Scientist: An isoleucine sits between a serine and an asparagine in a loop of our target, a GNAT acetyltransferase domain-containing protein from Treponema. The target sequence is: MNHLSVILKSKNLQLRPITESDTDMIVLWRNKEDVRKNFLYREVFTSKIHQTWLKEKVFTGKVVQFIIEIPSINGDFIPIGSVYLRDIDYDNSSAEFGIFIGDESAHSKGIGSESAKLILNYGHTQLGLHRIFLRLIADNVAAYKAYRKAGFITEGIFRDMKKIDGKFIDIMFMSSIVE

The starting nanobody, numbered sequentially like the target, is: QVQLQESGGGLVQAGGSLRLSCAASGNTDDINVMGWYRQAPGKERELVASITGLGFTEYADSVKGRFTISRDNAKNTVYLQMNSLKPEDTAVYYCAALVLYTDSGLIIVTDSEIYWGQGTQVTVSS

Modelled complex:
């Protein structure tokens, strides 16, 4: 299936496929401190890094990535973040989920949970994925609650799994598994 | 079909406050965004404020800091709290609801329709 043409919709938002024209916006979002603090990898994000990711991972089907958009009353859509399934492994029917929301005013409004629900449903039903998992910084309570609401179940906490900004941090794993 | 019923308009002195309400009925599950427009005599209708079902808001520059839009999704009602009113705010205020139509299937070509209330007069005297 050509996932690059699929748009996923709920009442409150839509997920459209990422394109090369989103590069500047993605770079801007990924370098904001309120976004960076939730990532396991915090190197400076560049257009070249993103375009390599698009070419080698997204356009080859190893990653399925969407732009999260909300409607405006004038009928347009406003991009506010991105959600993706990476490292898609069809042999084991698994992938890793990721999300970031670049507009701070959109945090805590249920966008993360609703976006996660949409891409989980797509990944499980259209891509045939059995297991979709995520990793998060263990003390990120807001992300944990959003993922729980989306249907992710905690698998465990890996102590001192990452060293970020000179500090060892615990990493929580969560997953969605379907029968 | 969506029907919109405004209330709360009236006459108020400059510096005063009013609260507009707009209740939606009909096919309200299809409503994506609600908001308020206004039209002063001899002018084009302009956006005042809008709010999505998730609470994302937009405001005209002329009302930022003075007006607050809010939404009660259970009642399908949107409110506009108008503070520090100025004579320039005098207008007919229209409630609006944007409906986005979707096709079935994985690829959706979105059409849209905006529904309007009948309007409520707000008059701010000096």

Colleague: That residue is Ile73. Every structure and outcome here comes from computer prediction, with no laboratory measurement. The starting binder has no reliable pose, and each candidate is compared with the template, the best design so far.

Scientist: Do the binder mutations G53N, I107Q and I108Y help or harm binding?

Colleague: They are predicted to help, and become the template. A pose emerges: Asn53 in CDR2 hydrogen-bonds to target Asn12, while in CDR3 Tyr108 rests against target Ile7 and Lys9, which Gln107 grazes. Their individual contributions are unclear.

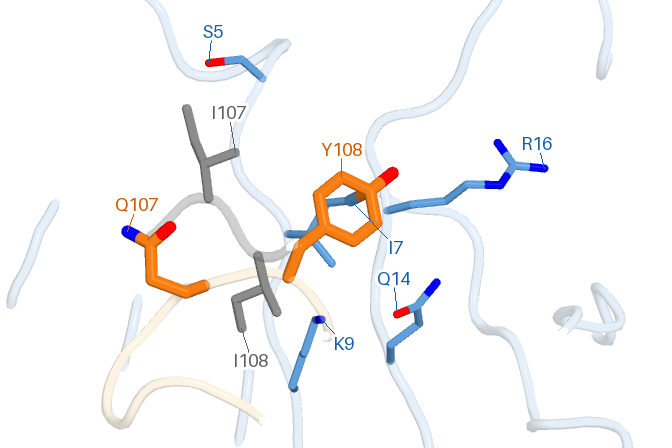
I107Q and I108Y near target Ile7 and Lys9, with old side chains gray, new ones orange and target residues blue. Dashes in these pictures mark polar contacts in a single prediction; the text follows the consensus of the predictions, so the two can differ.

Scientist: Do N53F and L106I make it bind better?

Colleague: No, predicted binding stays about the same, so the template stands. Phe53 trades the hydrogen bond for packing against target Asn12, perhaps an even exchange. CDR3 position 106 loses faint contact with target Val6 and Ile7.

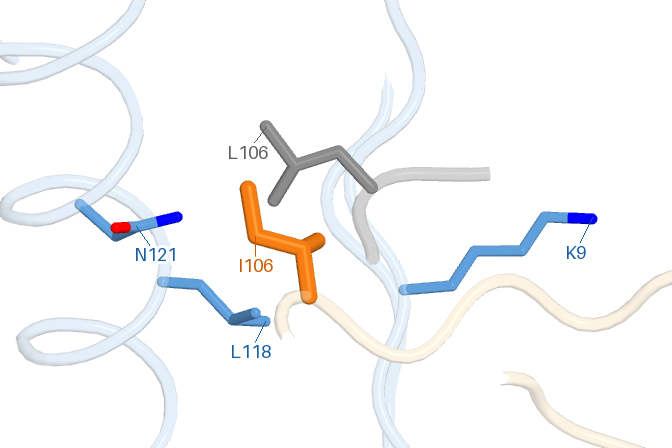
L106I with target Lys9, Leu118 and Asn121, the old binder overlaid on the new pose.

Scientist: Will A96Y, L100D and T102Q in CDR3 let it engage more strongly?

Colleague: No, far less strongly in the prediction, and we drop them. No reliable pose survives. Ala96 skimmed target Ile73, Leu100 lay against Pro71 and Phe77, and Thr102 against Lys9. A charge facing that proline and phenylalanine is one plausible culprit.

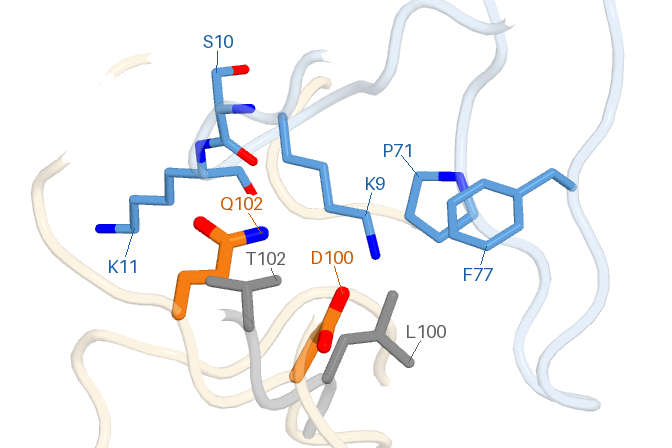
T102Q and L100D overlaid on the earlier pose, near target Lys9, Pro71 and Phe77.

Scientist: Do F56R and E58N in CDR2 help or harm?

Colleague: They do great predicted harm and are discarded. The pose becomes uncertain. Phe56 covered target Ile70, Ile80, Ala106, Lys109 and Ile111, and Glu58 hydrogen-bonded to Ser72. Arginine probably suits that largely greasy patch poorly.

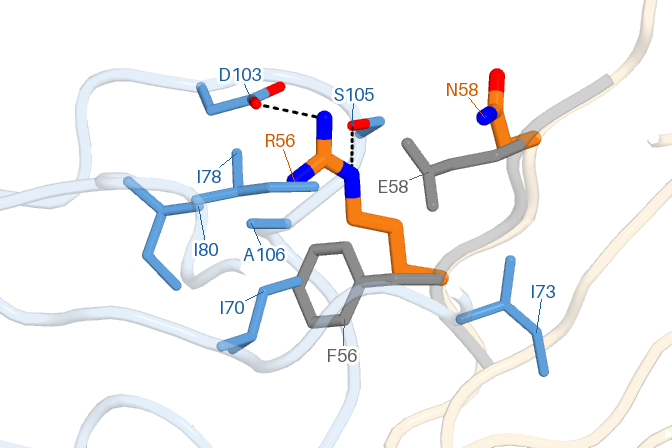
F56R and E58N with target Ile70, Ile80 and Ala106.

Scientist: Does Y108L improve binding?

Colleague: No, predicted binding hardly changes, and we keep tyrosine. Leucine loses the packing against target Ile7 and only brushes Lys9, so the ring seems dispensable in this template.

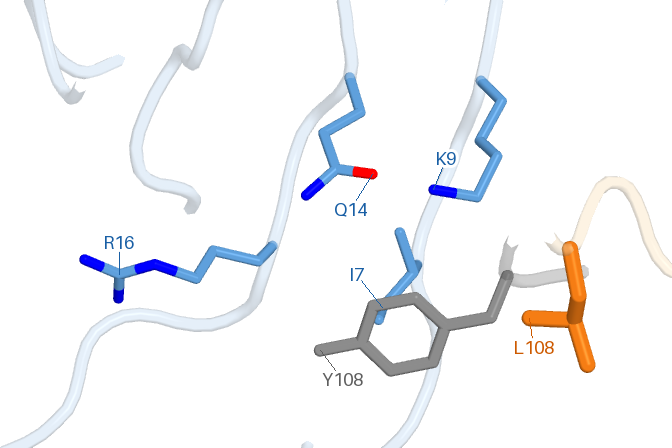
Y108L beside target Ile7 and Lys9.

Scientist: Will F56Y and A96K strengthen engagement?

Colleague: Yes, the model expects stronger binding, and both join the template. Tyr56 keeps a ring against target Ile70, Ile80 and Ala106 and adds a hydrogen bond to Asp103. Lys96 reaches further than alanine, lying along target Ile73 and bonding to its backbone. Either could outweigh binder Glu58's lost bond to Ser72.

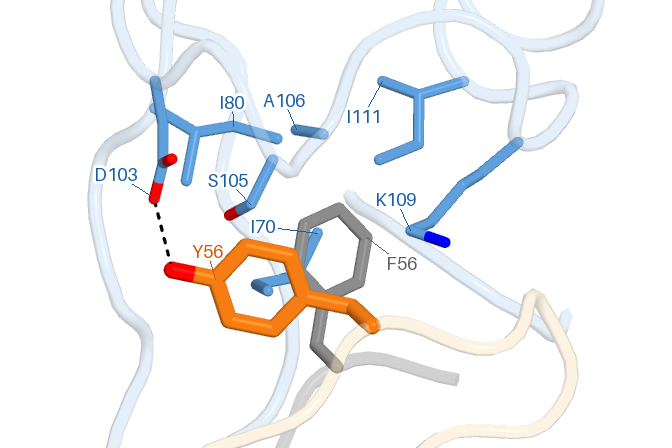
F56Y among target Ile70, Ile80, Asp103 and Ala106.

Scientist: Are I31P, L54M and Y56D helpful or harmful?

Colleague: Harmful, by prediction, so the template stays. Pro31 in CDR1 loses a light touch on target Lys11. Met54 in CDR2 retains leucine's contacts with target Asn12 and Ile111. Asp56 bonds to His107 and Ser108 but abandons Ile80, Asp103 and Ala106. Packing around target Ile73 also thins, and the new bonds apparently cannot compensate.

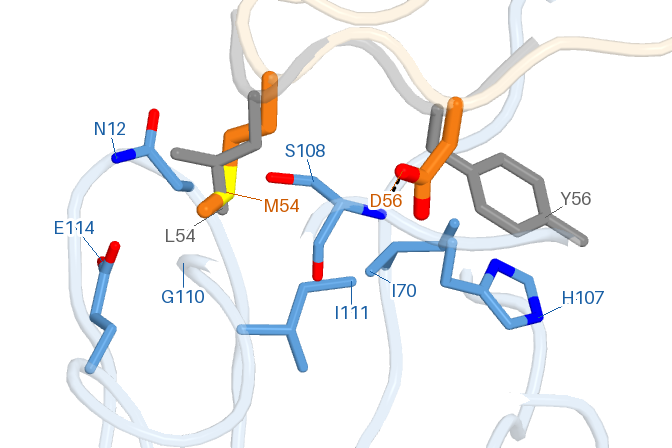
Y56D and L54M near target Asn12, Ile70, His107 and Ser108.

Scientist: Do L54I and L106P make it bind better?

Colleague: Yes, predicted binding goes up, and both carry forward. Ile54 meets target Asn12 and Ile111 as leucine did. Pro106 grazes target Val6, Ile7 and Leu8, where leucine had no lasting contact. Proline may steady CDR3, though these contacts explain little.

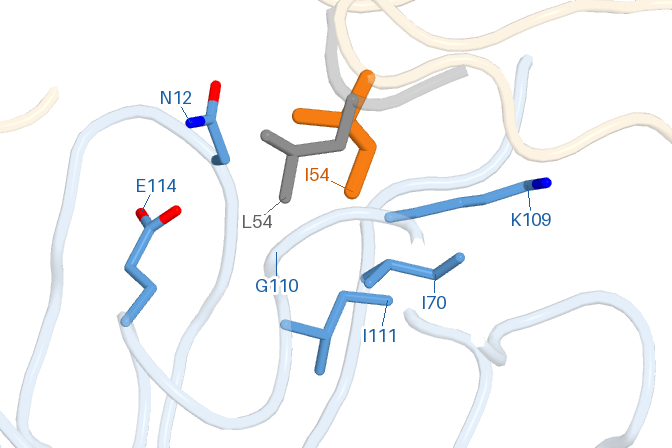
L54I beside target Asn12 and Ile111.

Scientist: Will S50D and Y108S give a stronger hold?

Colleague: No, a far weaker predicted hold, and neither is kept. Asp50 in CDR2 retains serine's packing on target Ile73 and adds bonds to Ser72 and the Ile73 backbone. Ser108 loses tyrosine's Ile7 contact and backbone bond to Lys9. That loss, or the cost of burying a charge, could be responsible.

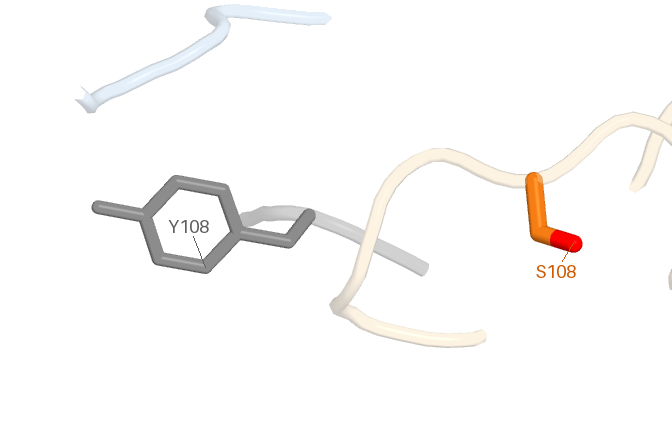
Y108S with the old binder overlaid on the new pose, and no target residue close enough to draw.

Scientist: Does G35D in CDR1 help or harm?

Colleague: It harms predicted binding severely, so glycine stays. Gly35 just reached target Ile73, and with aspartate no dependable pose remains. There is probably little tolerance for bulk or charge beside that isoleucine.

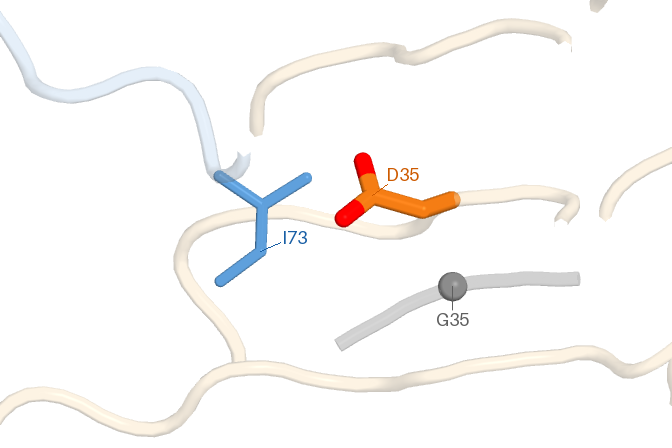
G35D next to target Ile73.

Scientist: Do I54Y and P106M improve binding?

Colleague: No, modelled binding is far worse, and we set them aside. Tyr54 keeps target Asn12 and Ile111 and spreads to Leu13, Ile70, Lys109 and Gly110, while Met106 loses proline's light contacts. An awkwardly buried hydroxyl or a looser CDR3 might explain it.

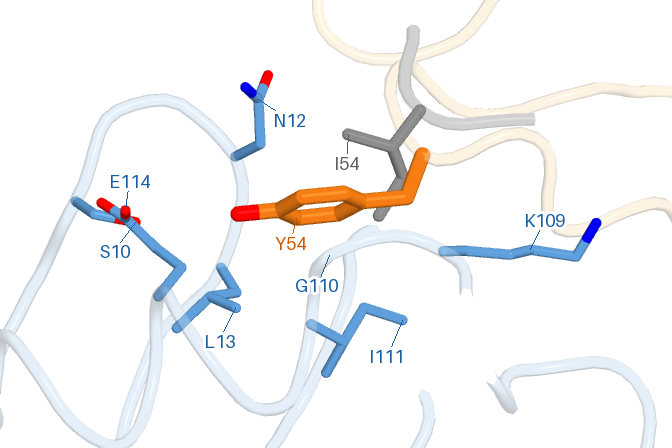
I54Y among target Asn12, Leu13, Lys109 and Ile111.

Scientist: Will Y56W and Q107W let it engage more strongly?

Colleague: No, far less strongly in the model, leaving the template unchanged. Without a credible pose, Tyr56's packing and bond to target Asp103 are gone, as is Gln107's backbone pairing with target Ile7. Either tryptophan may be too bulky.

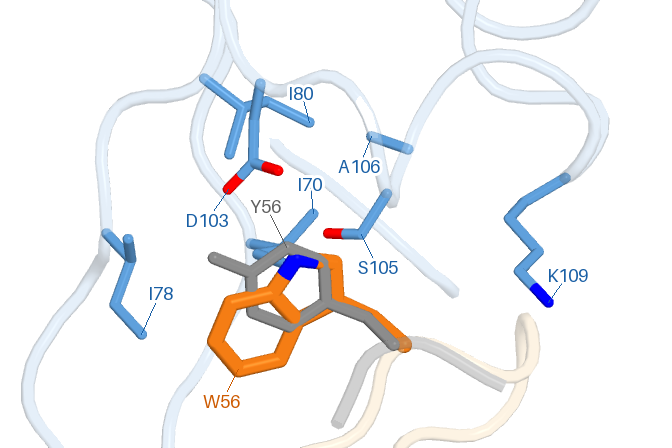
Y56W near target Ile70, Ile80 and Asp103.

Scientist: Do G55D and S104Q help or harm?

Colleague: Neither, really, in the prediction, so they are not adopted. CDR2 position 55 skims target Lys109 before and after, and CDR3 position 104 stays without stable contact. Binder Asn53 loses its bond to Asn12 at little apparent cost.

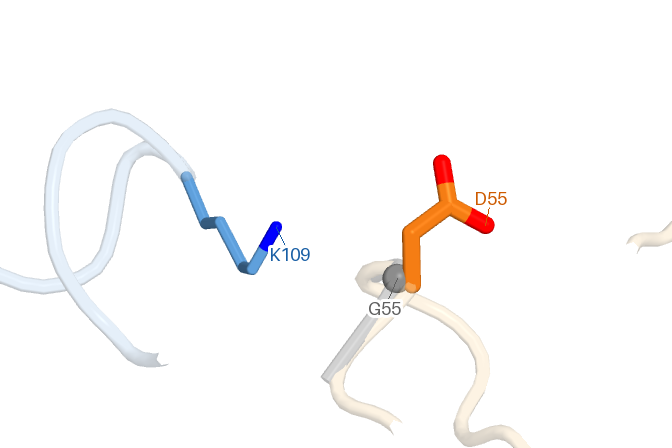
G55D near target Lys109.

Scientist: Do Y108I and T110V make it bind better?

Colleague: No, it is predicted to bind worse, and we retain the template. Ile108 gives up the target Ile7 packing and Lys9 backbone bond, while CDR3 position 110 has no lasting contact either way. Leucine at 108 was tolerated earlier, so ring loss may not explain everything.

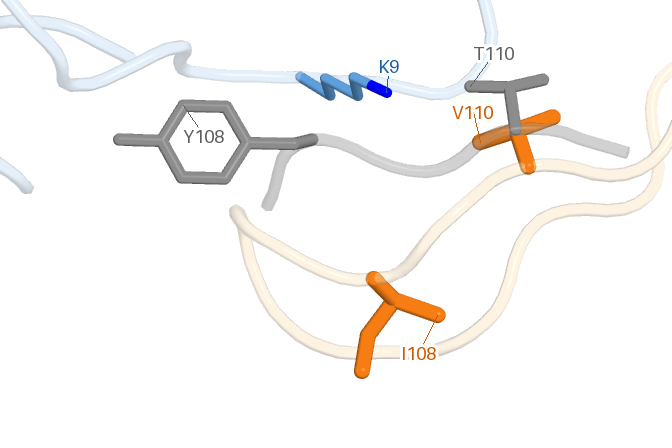
Y108I and T110V with target Lys9, the old binder overlaid on the new pose.

Scientist: Will V109P in CDR3 strengthen engagement?

Colleague: Yes, predicted engagement is stronger, making this the template. Valine brushed target Lys9, and proline also brushes Ile7. More happens nearby: binder Ser104 and the Gly105 backbone now bond to Lys9, and Thr102 meets target Ser10. Proline probably shapes the loop so its neighbours fit.

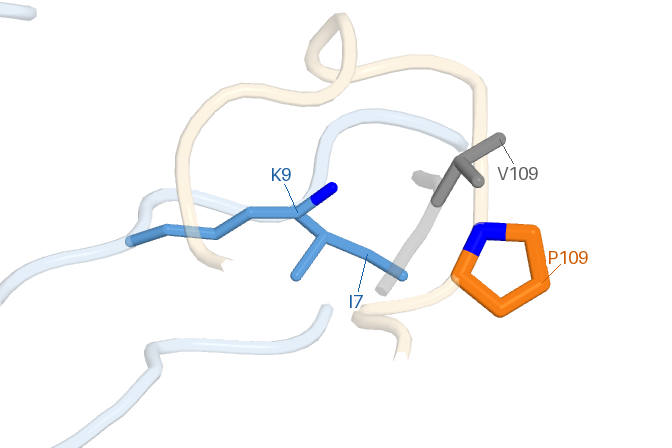
V109P near target Ile7 and Lys9.

Scientist: Do G55R and K96E help or harm?

Colleague: They harm computed binding and are left out. Arg55 merely grazes target Lys109, like glycine. Glu96 still lies against target Ile73 but loses the backbone bond, plausibly because a carboxylate cannot donate to a carbonyl. Framework Tyr37 also loses its bond to target Asn74.

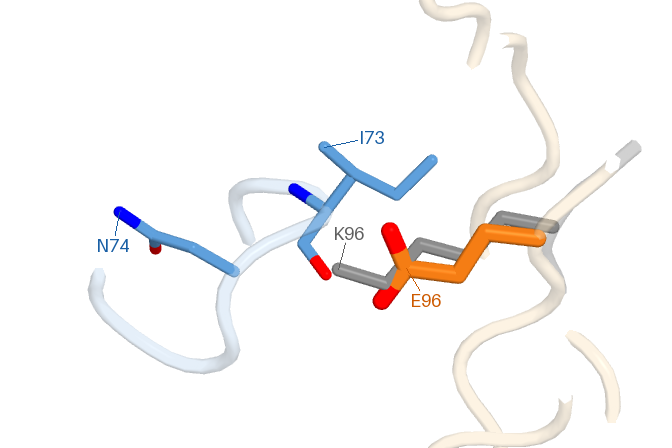
K96E beside target Ile73 and Asn74.

Scientist: Do I54F and I114K improve binding?

Colleague: Yes, predicted binding rises, and both enter the template. Phe54 adds target Ile70 to its Asn12, Lys109 and Ile111 contacts. In CDR3, Lys114 bonds to the target Asn74 backbone, where isoleucine had no stable contact. Phenylalanine's showing suggests that ring size alone was not Tyr54's problem.

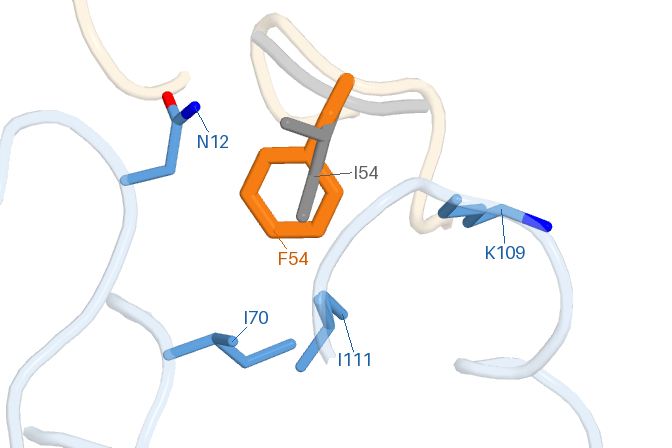
I54F among target Asn12, Ile70, Lys109 and Ile111.

Scientist: Will P106T let it engage more strongly?

Colleague: No, less strongly by prediction, so proline stays. Threonine loses the backbone pairing with target Ile7, binder Ser104 and Gly105 release Lys9, and Leu100 leaves Phe77. Proline's rigidity seems to organise this stretch.

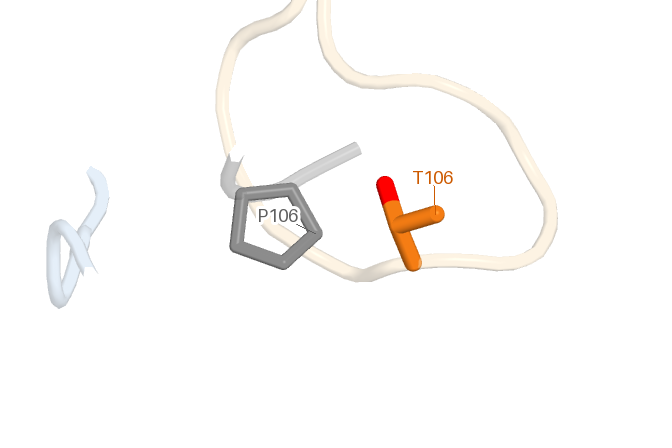
P106T with the old binder overlaid on the new pose, and no target residue close enough to draw.

Scientist: Which design is best overall?

Colleague: The template that gained I54F and I114K, with a confidently modelled interface and far better predicted binding than the start: QVQLQESGGGLVQAGGSLRLSCAASGNTDDINVMGWYRQAPGKERELVASITNFGYTEYADSVKGRFTISRDNAKNTVYLQMNSLKPEDTAVYYCKALVLYTDSGPQYPTDSEKYWGQGTQVTVSS

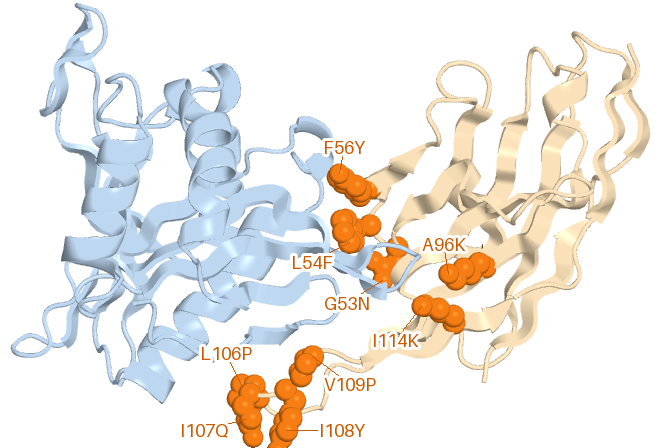
The final complex, target pale blue and binder pale orange, with side chains that differ from the start as orange spheres.

Scientist: What does this target want from a binder?

Colleague: The predictions favor enclosing target Ile73 with binder Val33, Tyr37, Leu47 and Ser50, with lysines at 96 and 114 bonding to that loop's backbone. They favor nonpolar Phe54 against target Ile70 and Ile111, Tyr56 offering both a ring and a bond to Asp103, and Leu100 against Pro71 and Phe77. Along target Ile7 and Lys9, they favor a CDR3 with prolines at 106 and 109 and backbone bonds from positions 105, 106 and 108.

They argue against aspartate at 35 and threonine at 106. Less certainly, since these mutations came in groups, avoid acids at 50, 96 and 100, tyrosine at 54, charge or tryptophan at 56, and serine or isoleucine at 108.